User: The target is a DUF3102 domain-containing protein from Hyphomicrobiales, possibly just one domain of it, and the binder is a nanobody.

Target: MQLAAESIIEVGRELIEQQASLGRGSFLAWIEAEFSMSQRTAYNFMAVHKKFGNKVATVASLPPTALYALAAPSTPDSIREELVAKMATSWQTASPRRPLSPLAAQSERYSE

Starting binder: QVQLVESGGGLVQAGGSLRLSCAASGSTFSPYSMGWYRQAPGKQREVVATSKDPSSIFYADSVKGRFTISRDNDKNTVDLQMNNLKPEDTADYYCRAYILTSSGRLYSYWGQGTQVTVSS

Predicted complex (target, then binder):
């Protein structure tokens, strides 16, 4: 079963909150009993929420493995931000008809 | 759509007992993980006990041996028996039902909560 990006981000938020409340041993027991989830998977979900919790629509189409890779601490922030920005722009430019707006016209300076 | 109603909260002296009950309507309980969470003033909501199914039960360390979760899928209820209550157990207690669907979406439903106050 492949999880939706929205669900990964929402579960990640809850994992962060409960880790703060439960302490390590209880937290690990809880994620195993409740989600059948390994510690590694839990940390992946938490990282995805930390990096993309306010960008859900932008990353909604990404598969879990891509989300984990982009959210990983080893991924440079500049690379992560560049790829996310390209995805947001690509969605808008793939539309056959662009709405005309002053904001869209002003943002054209970022297209090479 | 699941609607959850808690009952059984109140004021009790330390060392006492309370039994919380949660009744669900709108859909059957059986595919859902059911649980009790609590939130004390100024704190994050925390998991207390969950029953993913009758054999997969979790208790937070702070309540192990004192609290017992039980579910009845035929009656669509989940109960929390709370024994040897301590002032630290004072909180709003919330019933939760959640399910992760085969399409990978998480659905979660919360009751309105029931207040438990444990006086010293």
């Amino acid at each position: 079963m492949q999880l939706a990006a929205e669900s990964i981000i929402e579960v990640g938020r809850e994992l962060i909150e409960q880790q703060a409340s439960l302490g390590r041993g209880s937290f690990l027991a809880w994620i195993e009993a409740e989600f059948s989830m390994s510690q590694r998977t839990a940390y992946n979900f938490m990282a995805v929420h930390k990096k993309f919790g306010n960008k859900v629509a932008t990353v909604a189409s990404l598969p879990p493995t891509a989300l984990y890779a982009l959210a990983a601490p080893s991924t440079p922030d500049s690379i992560r931000e560049e790829l996310v920005a390209k995805m947001a722009t690509s969605w808008q430019t793939a539309s056959p008809r662009r709405p005309l707006s002053p904001l869209a016209a002003q943002s054209e300076r970022y297209s090479e | 759509q699941v609607q959850l109603v808690e009952s059984g909260g109140g004021l009790v002296q330390a060392g006492g007992s309370l039994r919380l009950s949660c009744a669900a309507s709108g859909s059957t309980f059986s595919p859902y993980s059911m649980g009790w969470y609590r939130q004390a003033p100024g704190k994050q909501r925390e998991v207390v006990a969950t029953s993913k199914d009758p054999s997969s039960i979790f208790y937070a360390d702070s309540v192990k041996g004192r609290f017992t979760i039980s579910r009845d899928n035929d009656k669509n209820t989940v109960d929390l028996q709370m024994n040897n209550l301590k002032p630290e157990d004072t909180a709003d207690y919330y019933c939760r039902a959640y399910i992760l669907t085969s399409s990978g979406r998480l659905y979660s439903y919360w009751g309105q909560g029931t207040q438990v106050t444990v006086s010293s």

Where does the binder sit?

Reply: On a largely helical surface including the target's Ser7, Glu14, Gln18, Leu22, Trp30 and Glu34. Numbering is sequential along each chain, without an antibody scheme. All structures and outcomes here come from computer modelling, not measurement.

User: Take serine 33 to tryptophan, phenylalanine 58 to asparagine and serine 103 to leucine. Ser33 in CDR1 hydrogen-bonds to target Glu34, Phe58 in CDR2 rests on Leu22, Ala29 and Trp30, and Ser103 in CDR3 grazes Gln2. Is this mutant less effective?

Reply: Yes, predicted binding is far weaker, with no reliable pose. Losing a ring from that hydrophobic patch may contribute, but no edit is isolated.

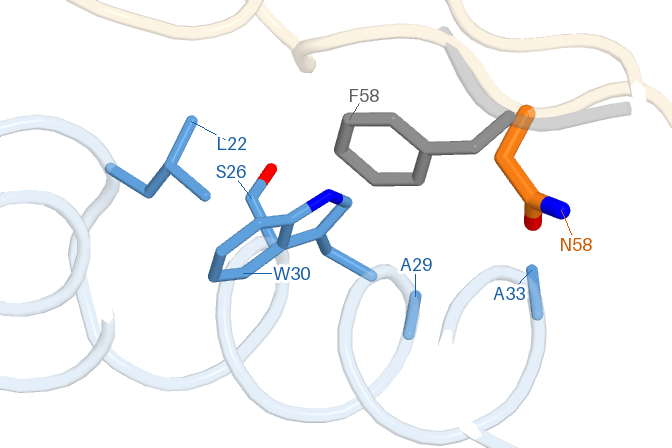
Phenylalanine 58 to asparagine, overlaid on the earlier pose near target Leu22 and Trp30, with old side chains gray, new ones orange and target residues blue. In every panel, a dashed line is a polar contact in that particular model; the text counts only contacts that most of the models share.

User: What about glycine 104 to glutamine and arginine 105 to tyrosine, in CDR3? Gly104's backbone bonds to target Ala4 and Ser7, and Arg105 forms a salt bridge with Glu6. Is affinity better than the starting binder's?

Reply: Yes, predicted affinity improves, making this the working design. In a shifted pose, Gln104 reaches target Ile8, Phe45 and Pro64, while Tyr105 lies against Ala4 and Arg97 through Pro99. Added packing may outweigh the lost salt bridge, though the edits share the credit.

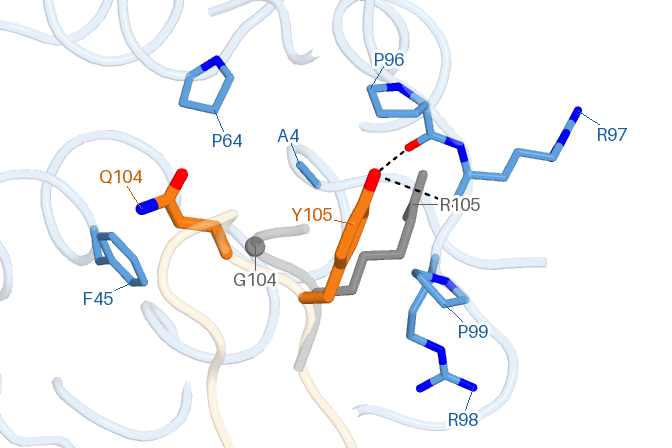
Glycine 104 to glutamine and arginine 105 to tyrosine near target Ala4, Phe45 and Pro64, with the old binder overlaid on the new pose.

User: Consider tyrosine 98 to leucine, leucine 106 to glutamate and tyrosine 107 to glutamate. These CDR3 residues touch, respectively, target Glu34 and Phe35; Ser7, Glu10 and Val11; and the stretch around Pro99. Do we lose anything?

Reply: Yes, modelled binding falls. The pose moves: Leu98 keeps its packing without hydrogen bonds, Glu106 turns to target Ser36, and Glu107 has no stable partner. Added negative charge may suit this glutamate-rich site poorly.

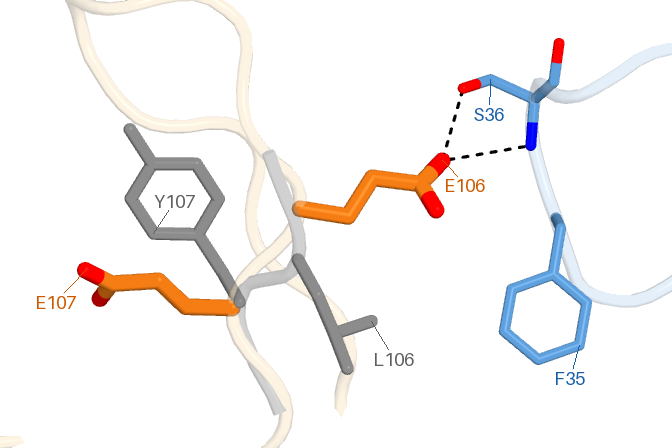
Leucine 106 and tyrosine 107 to glutamate near target Phe35 and Ser36, with the old binder overlaid on the new pose.

User: Should isoleucine 57 to threonine be avoided? This CDR2 residue has no lasting target contact.

Reply: Not necessarily; it is predicted to be neutral. Threonine finds no partner either, which probably explains why. The working design stays.

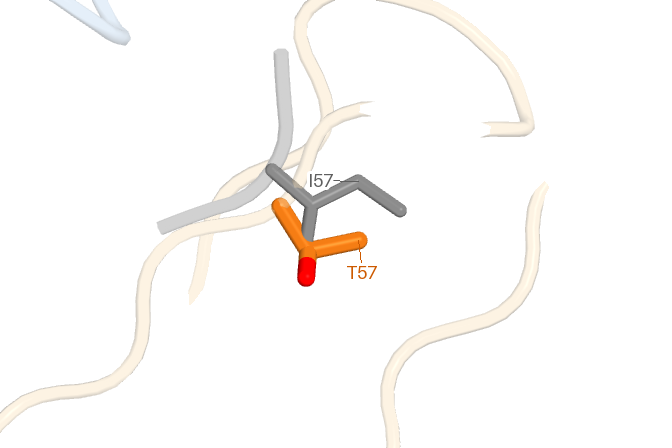
Isoleucine 57 to threonine, with no target residue close enough to draw.

User: Take phenylalanine 58 to isoleucine, tyrosine 105 to arginine and leucine 106 to phenylalanine. Phe58 covers the target's Trp30 patch, Tyr105 meets Ala4 and Pro96 through Pro99, and Leu106 meets Ser7, Glu10 and Val11. Is the binder less effective?

Reply: Yes, much less in the prediction. Ile58 loses target Leu22 and Ser26, and Arg105 keeps only Ala4. That lost packing may matter more than Phe106's added contact with Phe35.

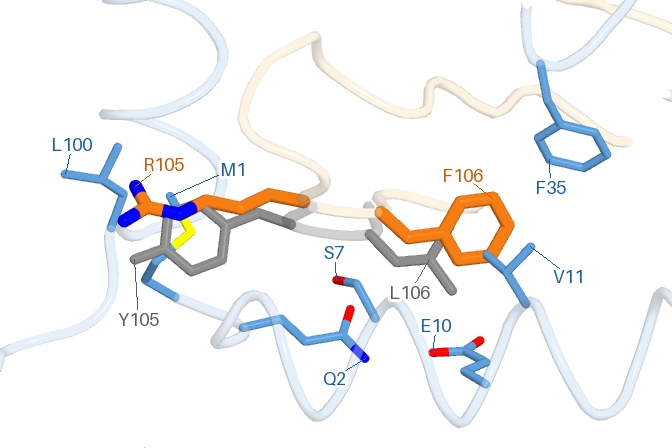
Tyrosine 105 to arginine and leucine 106 to phenylalanine near target Ser7, Val11 and Phe35.

User: Does isoleucine 57 to leucine with tyrosine 98 to asparagine beat the working design? Ile57 is free of the target, while Tyr98 hydrogen-bonds to its Glu34 and leans on Phe35.

Reply: No, computed affinity is about equal, so neither is kept. The pose shifts, with Leu57 brushing target Ala33 and Asn98 brushing Glu34. Binder Ser33 regains its bond to Glu34, perhaps compensating.

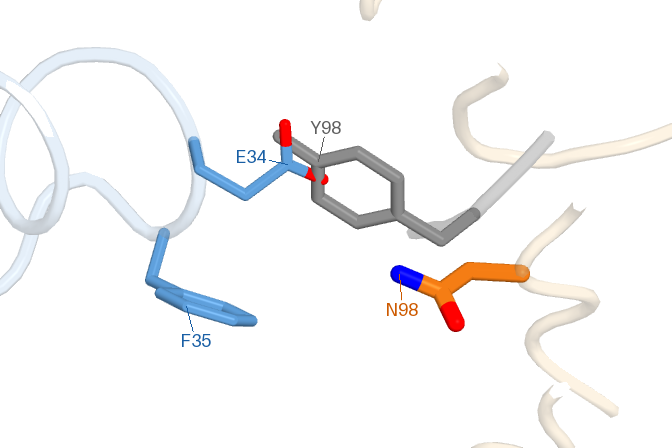
Tyrosine 98 to asparagine beside target Glu34 and Phe35.

User: Is there a cost to isoleucine 57 to threonine, tyrosine 98 to alanine and serine 103 to asparagine? Ile57 is free, Tyr98 holds target Glu34 and Phe35, and Ser103 skims Ala4.

Reply: No, predicted binding gains, and all three enter the working design. Thr57 and Asn103 only graze the target, Ala98 loses contact, and binder Ser33 bonds to Glu34. Tyr98 appears dispensable, but the contacts leave the gain unexplained.

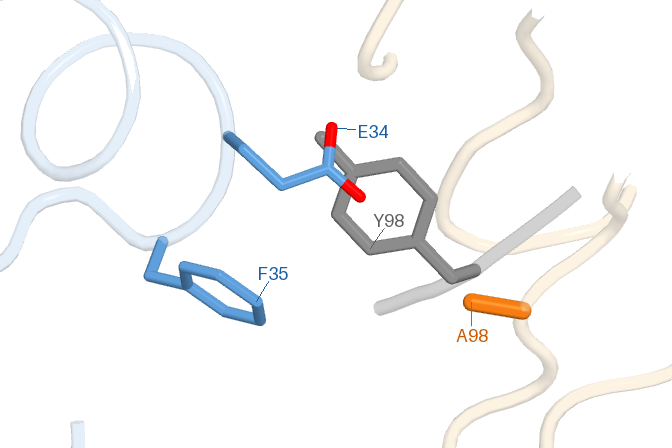
Tyrosine 98 to alanine beside target Glu34 and Phe35.

User: Should we avoid serine 33 to asparagine, leucine 100 to isoleucine and serine 108 to glycine? Ser33 bonds to target Glu34; in CDR3, Leu100 grazes Leu3 and Ser108 bonds to Glu14.

Reply: Yes, predicted binding drops sharply. Asn33 bonds to the backbone of target Glu34, Ile100 meets Phe35 and Phe45, and Gly108 loses its partner. That missing bond or a looser loop could contribute.

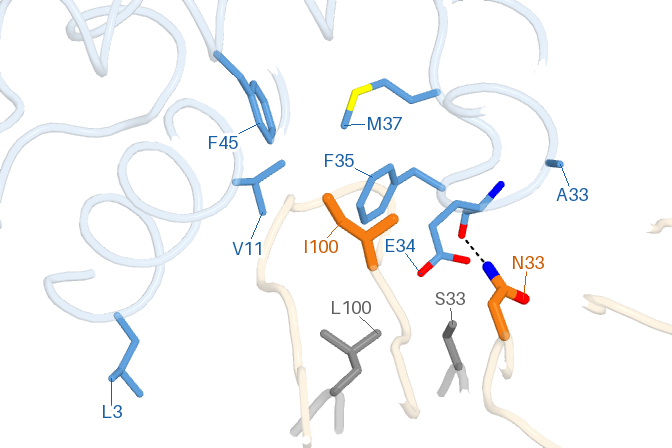
Serine 33 to asparagine and leucine 100 to isoleucine near target Glu34, Phe35 and Phe45.

User: Do phenylalanine 58 to tyrosine and tyrosine 105 to histidine make it less effective? Phe58 touches target Ser26, Ala29 and Trp30, while Tyr105 now lies on Ala4 and bonds to Glu6.

Reply: No, it is predicted to be about as effective, and the working design stands. Tyr58 retains target Ala29 and Trp30, and His105 retains Ala4 and Glu6. Similar flat rings probably pack similarly.

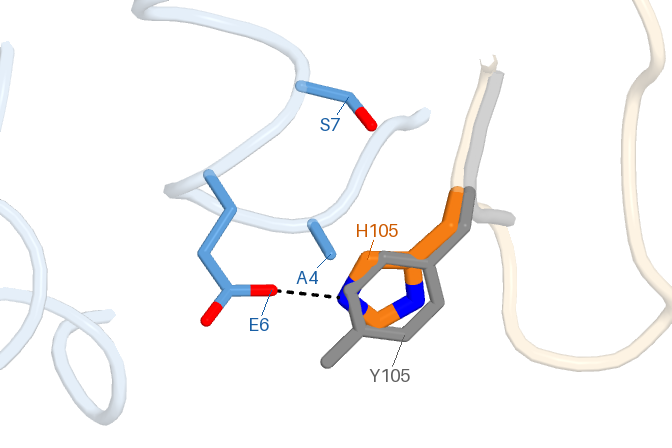
Tyrosine 105 to histidine near target Ala4, Glu6 and Ser7.

User: Does phenylalanine 58 to valine alone, on that same target patch, improve affinity?

Reply: No, predicted affinity is far poorer, and no dependable pose emerges. Valine is hydrophobic too, but probably too short to replace the ring against target Ala29 and Trp30.

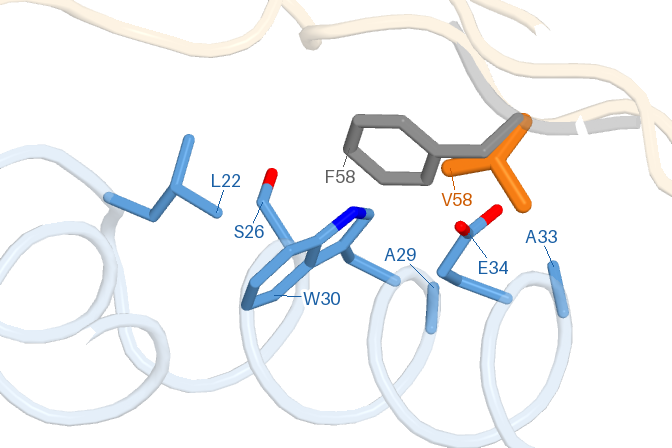
Phenylalanine 58 to valine, overlaid on the earlier pose near target Ala29 and Trp30.

User: Consider tyrosine 32 to arginine, phenylalanine 58 to tryptophan and tyrosine 105 to histidine. Tyr32 in CDR1 touches target Met1 and bonds to Glu34's backbone, Phe58 covers Trp30, and Tyr105 meets Ala4 and Glu6. Any cost?

Reply: Yes, a large predicted loss, with the pose uncertain. His105 is tolerated alongside Tyr58, so suspicion falls on losing Tyr32 or on tryptophan's bulk.

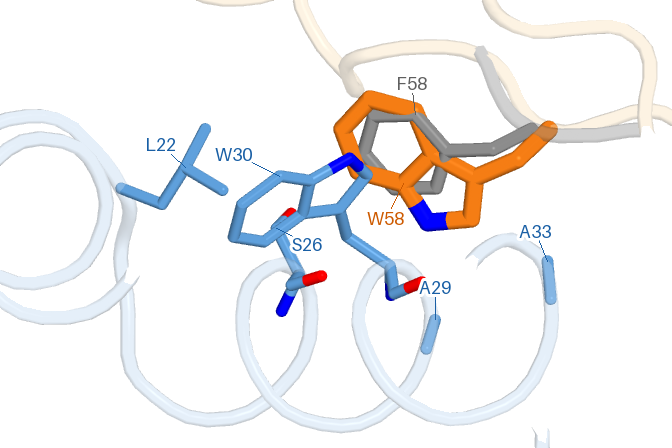
Phenylalanine 58 to tryptophan, overlaid on the earlier pose near target Leu22 and Trp30.

User: Is threonine 50 to asparagine one to avoid? This CDR2 residue lightly touches target Trp30 and Glu34.

Reply: Yes, modelled binding drops, even though Asn50 packs and hydrogen-bonds with target Glu34. The contacts don't account for this; an extra bond need not help.

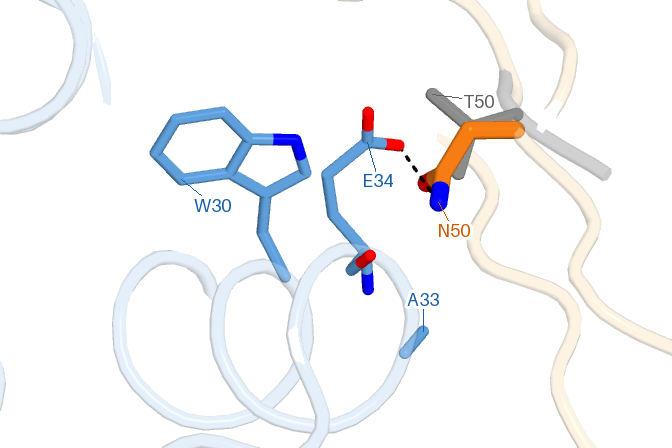
Threonine 50 to asparagine near target Trp30 and Glu34.

User: Do tyrosine 32 to asparagine and serine 56 to arginine reduce effectiveness? Tyr32 holds target Met1 and Glu34, and Ser56 in CDR2 skims Ala33.

Reply: Yes, expected binding is weaker. The pose shifts, Asn32 loses contact, and Arg56 forms a salt bridge with target Glu32. The bridge may not repay what the tyrosine supplies.

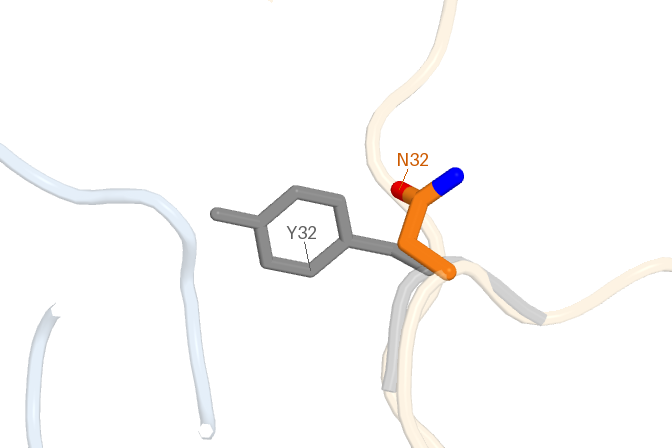
Tyrosine 32 to asparagine, with the old binder overlaid on the new pose and no target residue close enough to draw.

User: Take lysine 52 to tyrosine, tyrosine 105 to phenylalanine and leucine 106 to lysine. Lys52 in CDR2 bonds to target Ser36, Tyr105 bonds to Glu6, and Leu106 meets Ser7 and Phe35. Is affinity better?

Reply: No, it is predicted to be far poorer, without a trustworthy pose. Lost hydrogen bonds or a charge beside target Phe35 could each be responsible.

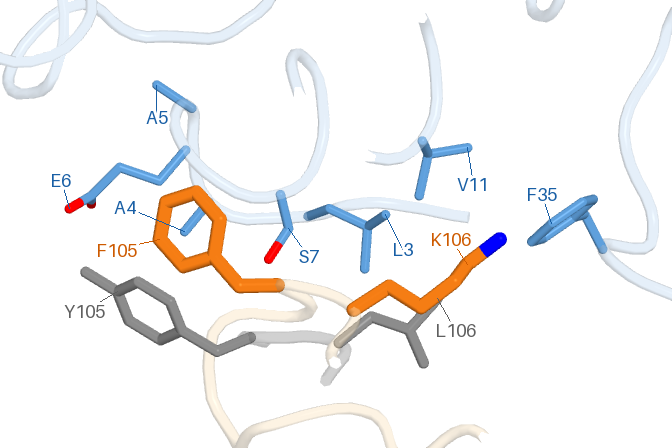
Leucine 106 to lysine and tyrosine 105 to phenylalanine, overlaid on the earlier pose near target Glu6, Ser7 and Phe35.

User: Do phenylalanine 58 to leucine and leucine 106 to asparagine cost anything? The originals rest on target Trp30 and Phe35, respectively.

Reply: Yes, predicted binding falls steeply and the placement is unreliable. Both edits plausibly weaken hydrophobic packing.

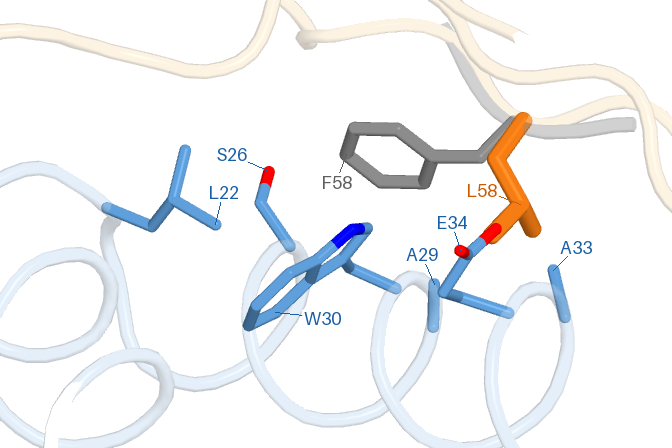
Phenylalanine 58 to leucine, overlaid on the earlier pose near target Ala29 and Trp30.

User: Should tyrosine 32 to isoleucine, serine 56 to isoleucine and phenylalanine 58 to threonine be avoided? The originals touch target Met1 and Glu34, Ala33, and the Trp30 patch, respectively.

Reply: Yes, computed binding drops heavily, with no convincing pose. Two rings go at once, and the Val58 mutant suggests that shrinking position 58 could suffice.

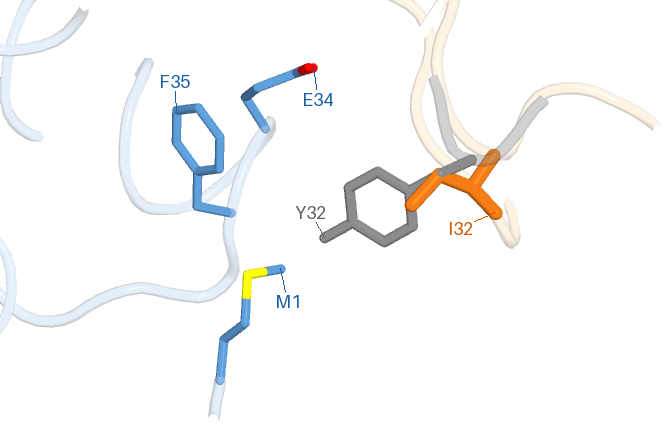
Tyrosine 32 to isoleucine, overlaid on the earlier pose near target Met1, Glu34 and Phe35.

User: Does serine 33 to threonine make the binder less effective? Ser33 hydrogen-bonds to target Glu34.

Reply: No, it is predicted to be more effective, and becomes the working design. Thr33 packs against Glu34 instead, while binder Gln104 gains a backbone bond to target Ser7 and Leu106 regains Glu10. The extra methyl may give a snugger fit.

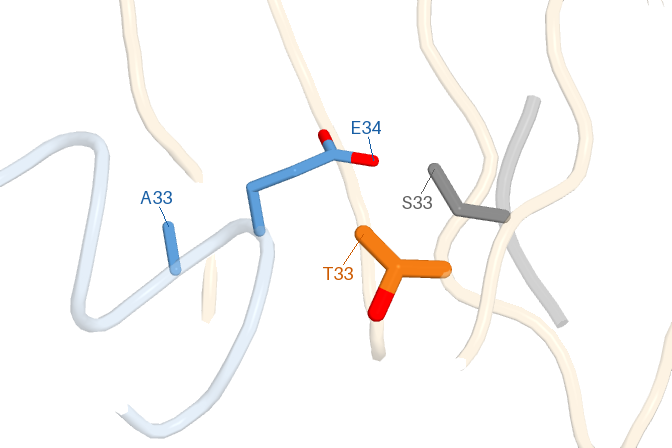
Serine 33 to threonine beside target Ala33 and Glu34.

User: Does threonine 33 to phenylalanine, where Thr33 rests against target Glu34, give better affinity?

Reply: No, far poorer predicted affinity. Phe33 touches target Glu34 and Phe35, but the pose shifts and binder Leu100 loses Phe35 and Phe45. The ring probably needs too much room.

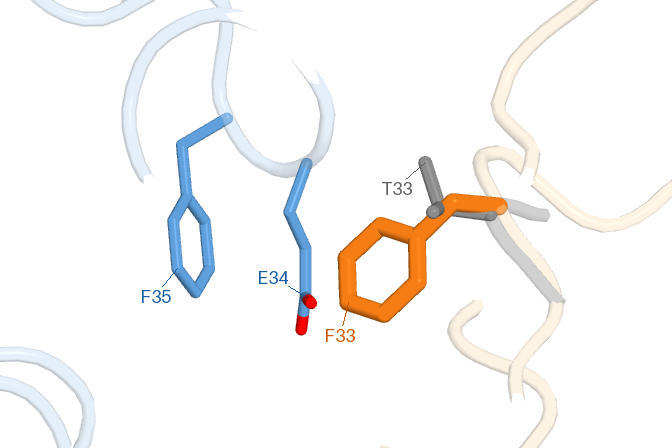
Threonine 33 to phenylalanine near target Glu34 and Phe35, with the old binder overlaid on the new pose.

User: Is there a cost to threonine 33 to lysine, at that same Glu34 contact?

Reply: Yes, much predicted binding is lost. Lys33 touches target Glu34 without forming a salt bridge, and binder Lys52 and Asp61 lose their bonds to Ser36 and Ser26. Size again seems the likely problem.

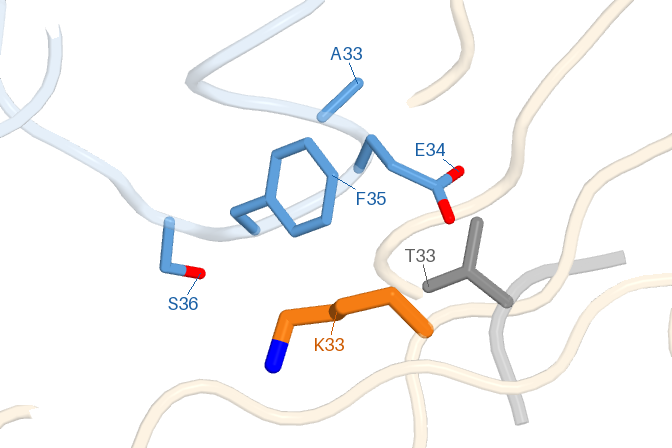
Threonine 33 to lysine near target Glu34, Phe35 and Ser36.

User: Which design comes out best, and what does this target want?

Reply: The one carrying Thr33, Thr57, Ala98, Asn103, Gln104 and Tyr105 has a confidently modelled interface and far better predicted binding than the start.

Final binder: QVQLVESGGGLVQAGGSLRLSCAASGSTFSPYTMGWYRQAPGKQREVVATSKDPSSTFYADSVKGRFTISRDNDKNTVDLQMNNLKPEDTADYYCRAAILTSNQYLYSYWGQGTQVTVSS

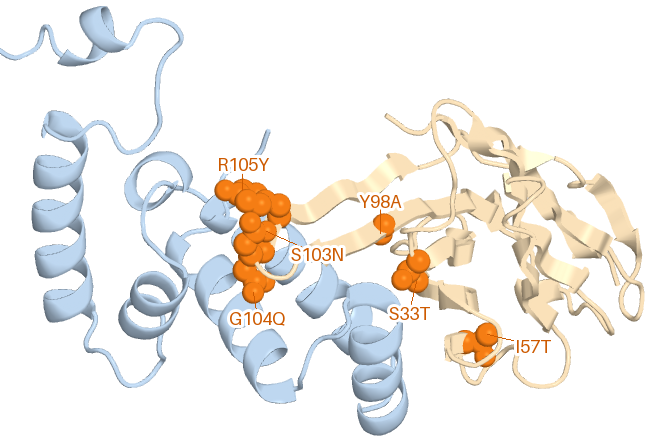
The final complex, with the target pale blue, the binder pale orange and changed side chains as orange spheres.

The predictions favor phenylalanine, or perhaps tyrosine, at binder position 58 over target Leu22, Ala29 and Trp30, and a compact threonine at 33 against Glu34. In CDR3, they favor Gln104 reaching target Ile8, Phe45 and Pro64, paired with a ring at 105 on Ala4. Hydrophobic Leu100 sits on target Phe35 and Phe45, and Leu106 on Glu10 and Val11.

Polar support comes from binder Arg96 pairing with target Glu14 and Glu34, and from Tyr37, Lys52 and Asp61 bonding to Trp30, Ser36 and Ser26, respectively.

The predictions argue against valine at 58, large side chains at 33 and asparagine at 50. Less certainly, because those edits come in groups, they disfavor other non-aromatic residues at 58, replacing Tyr32, and polar or charged residues at 106.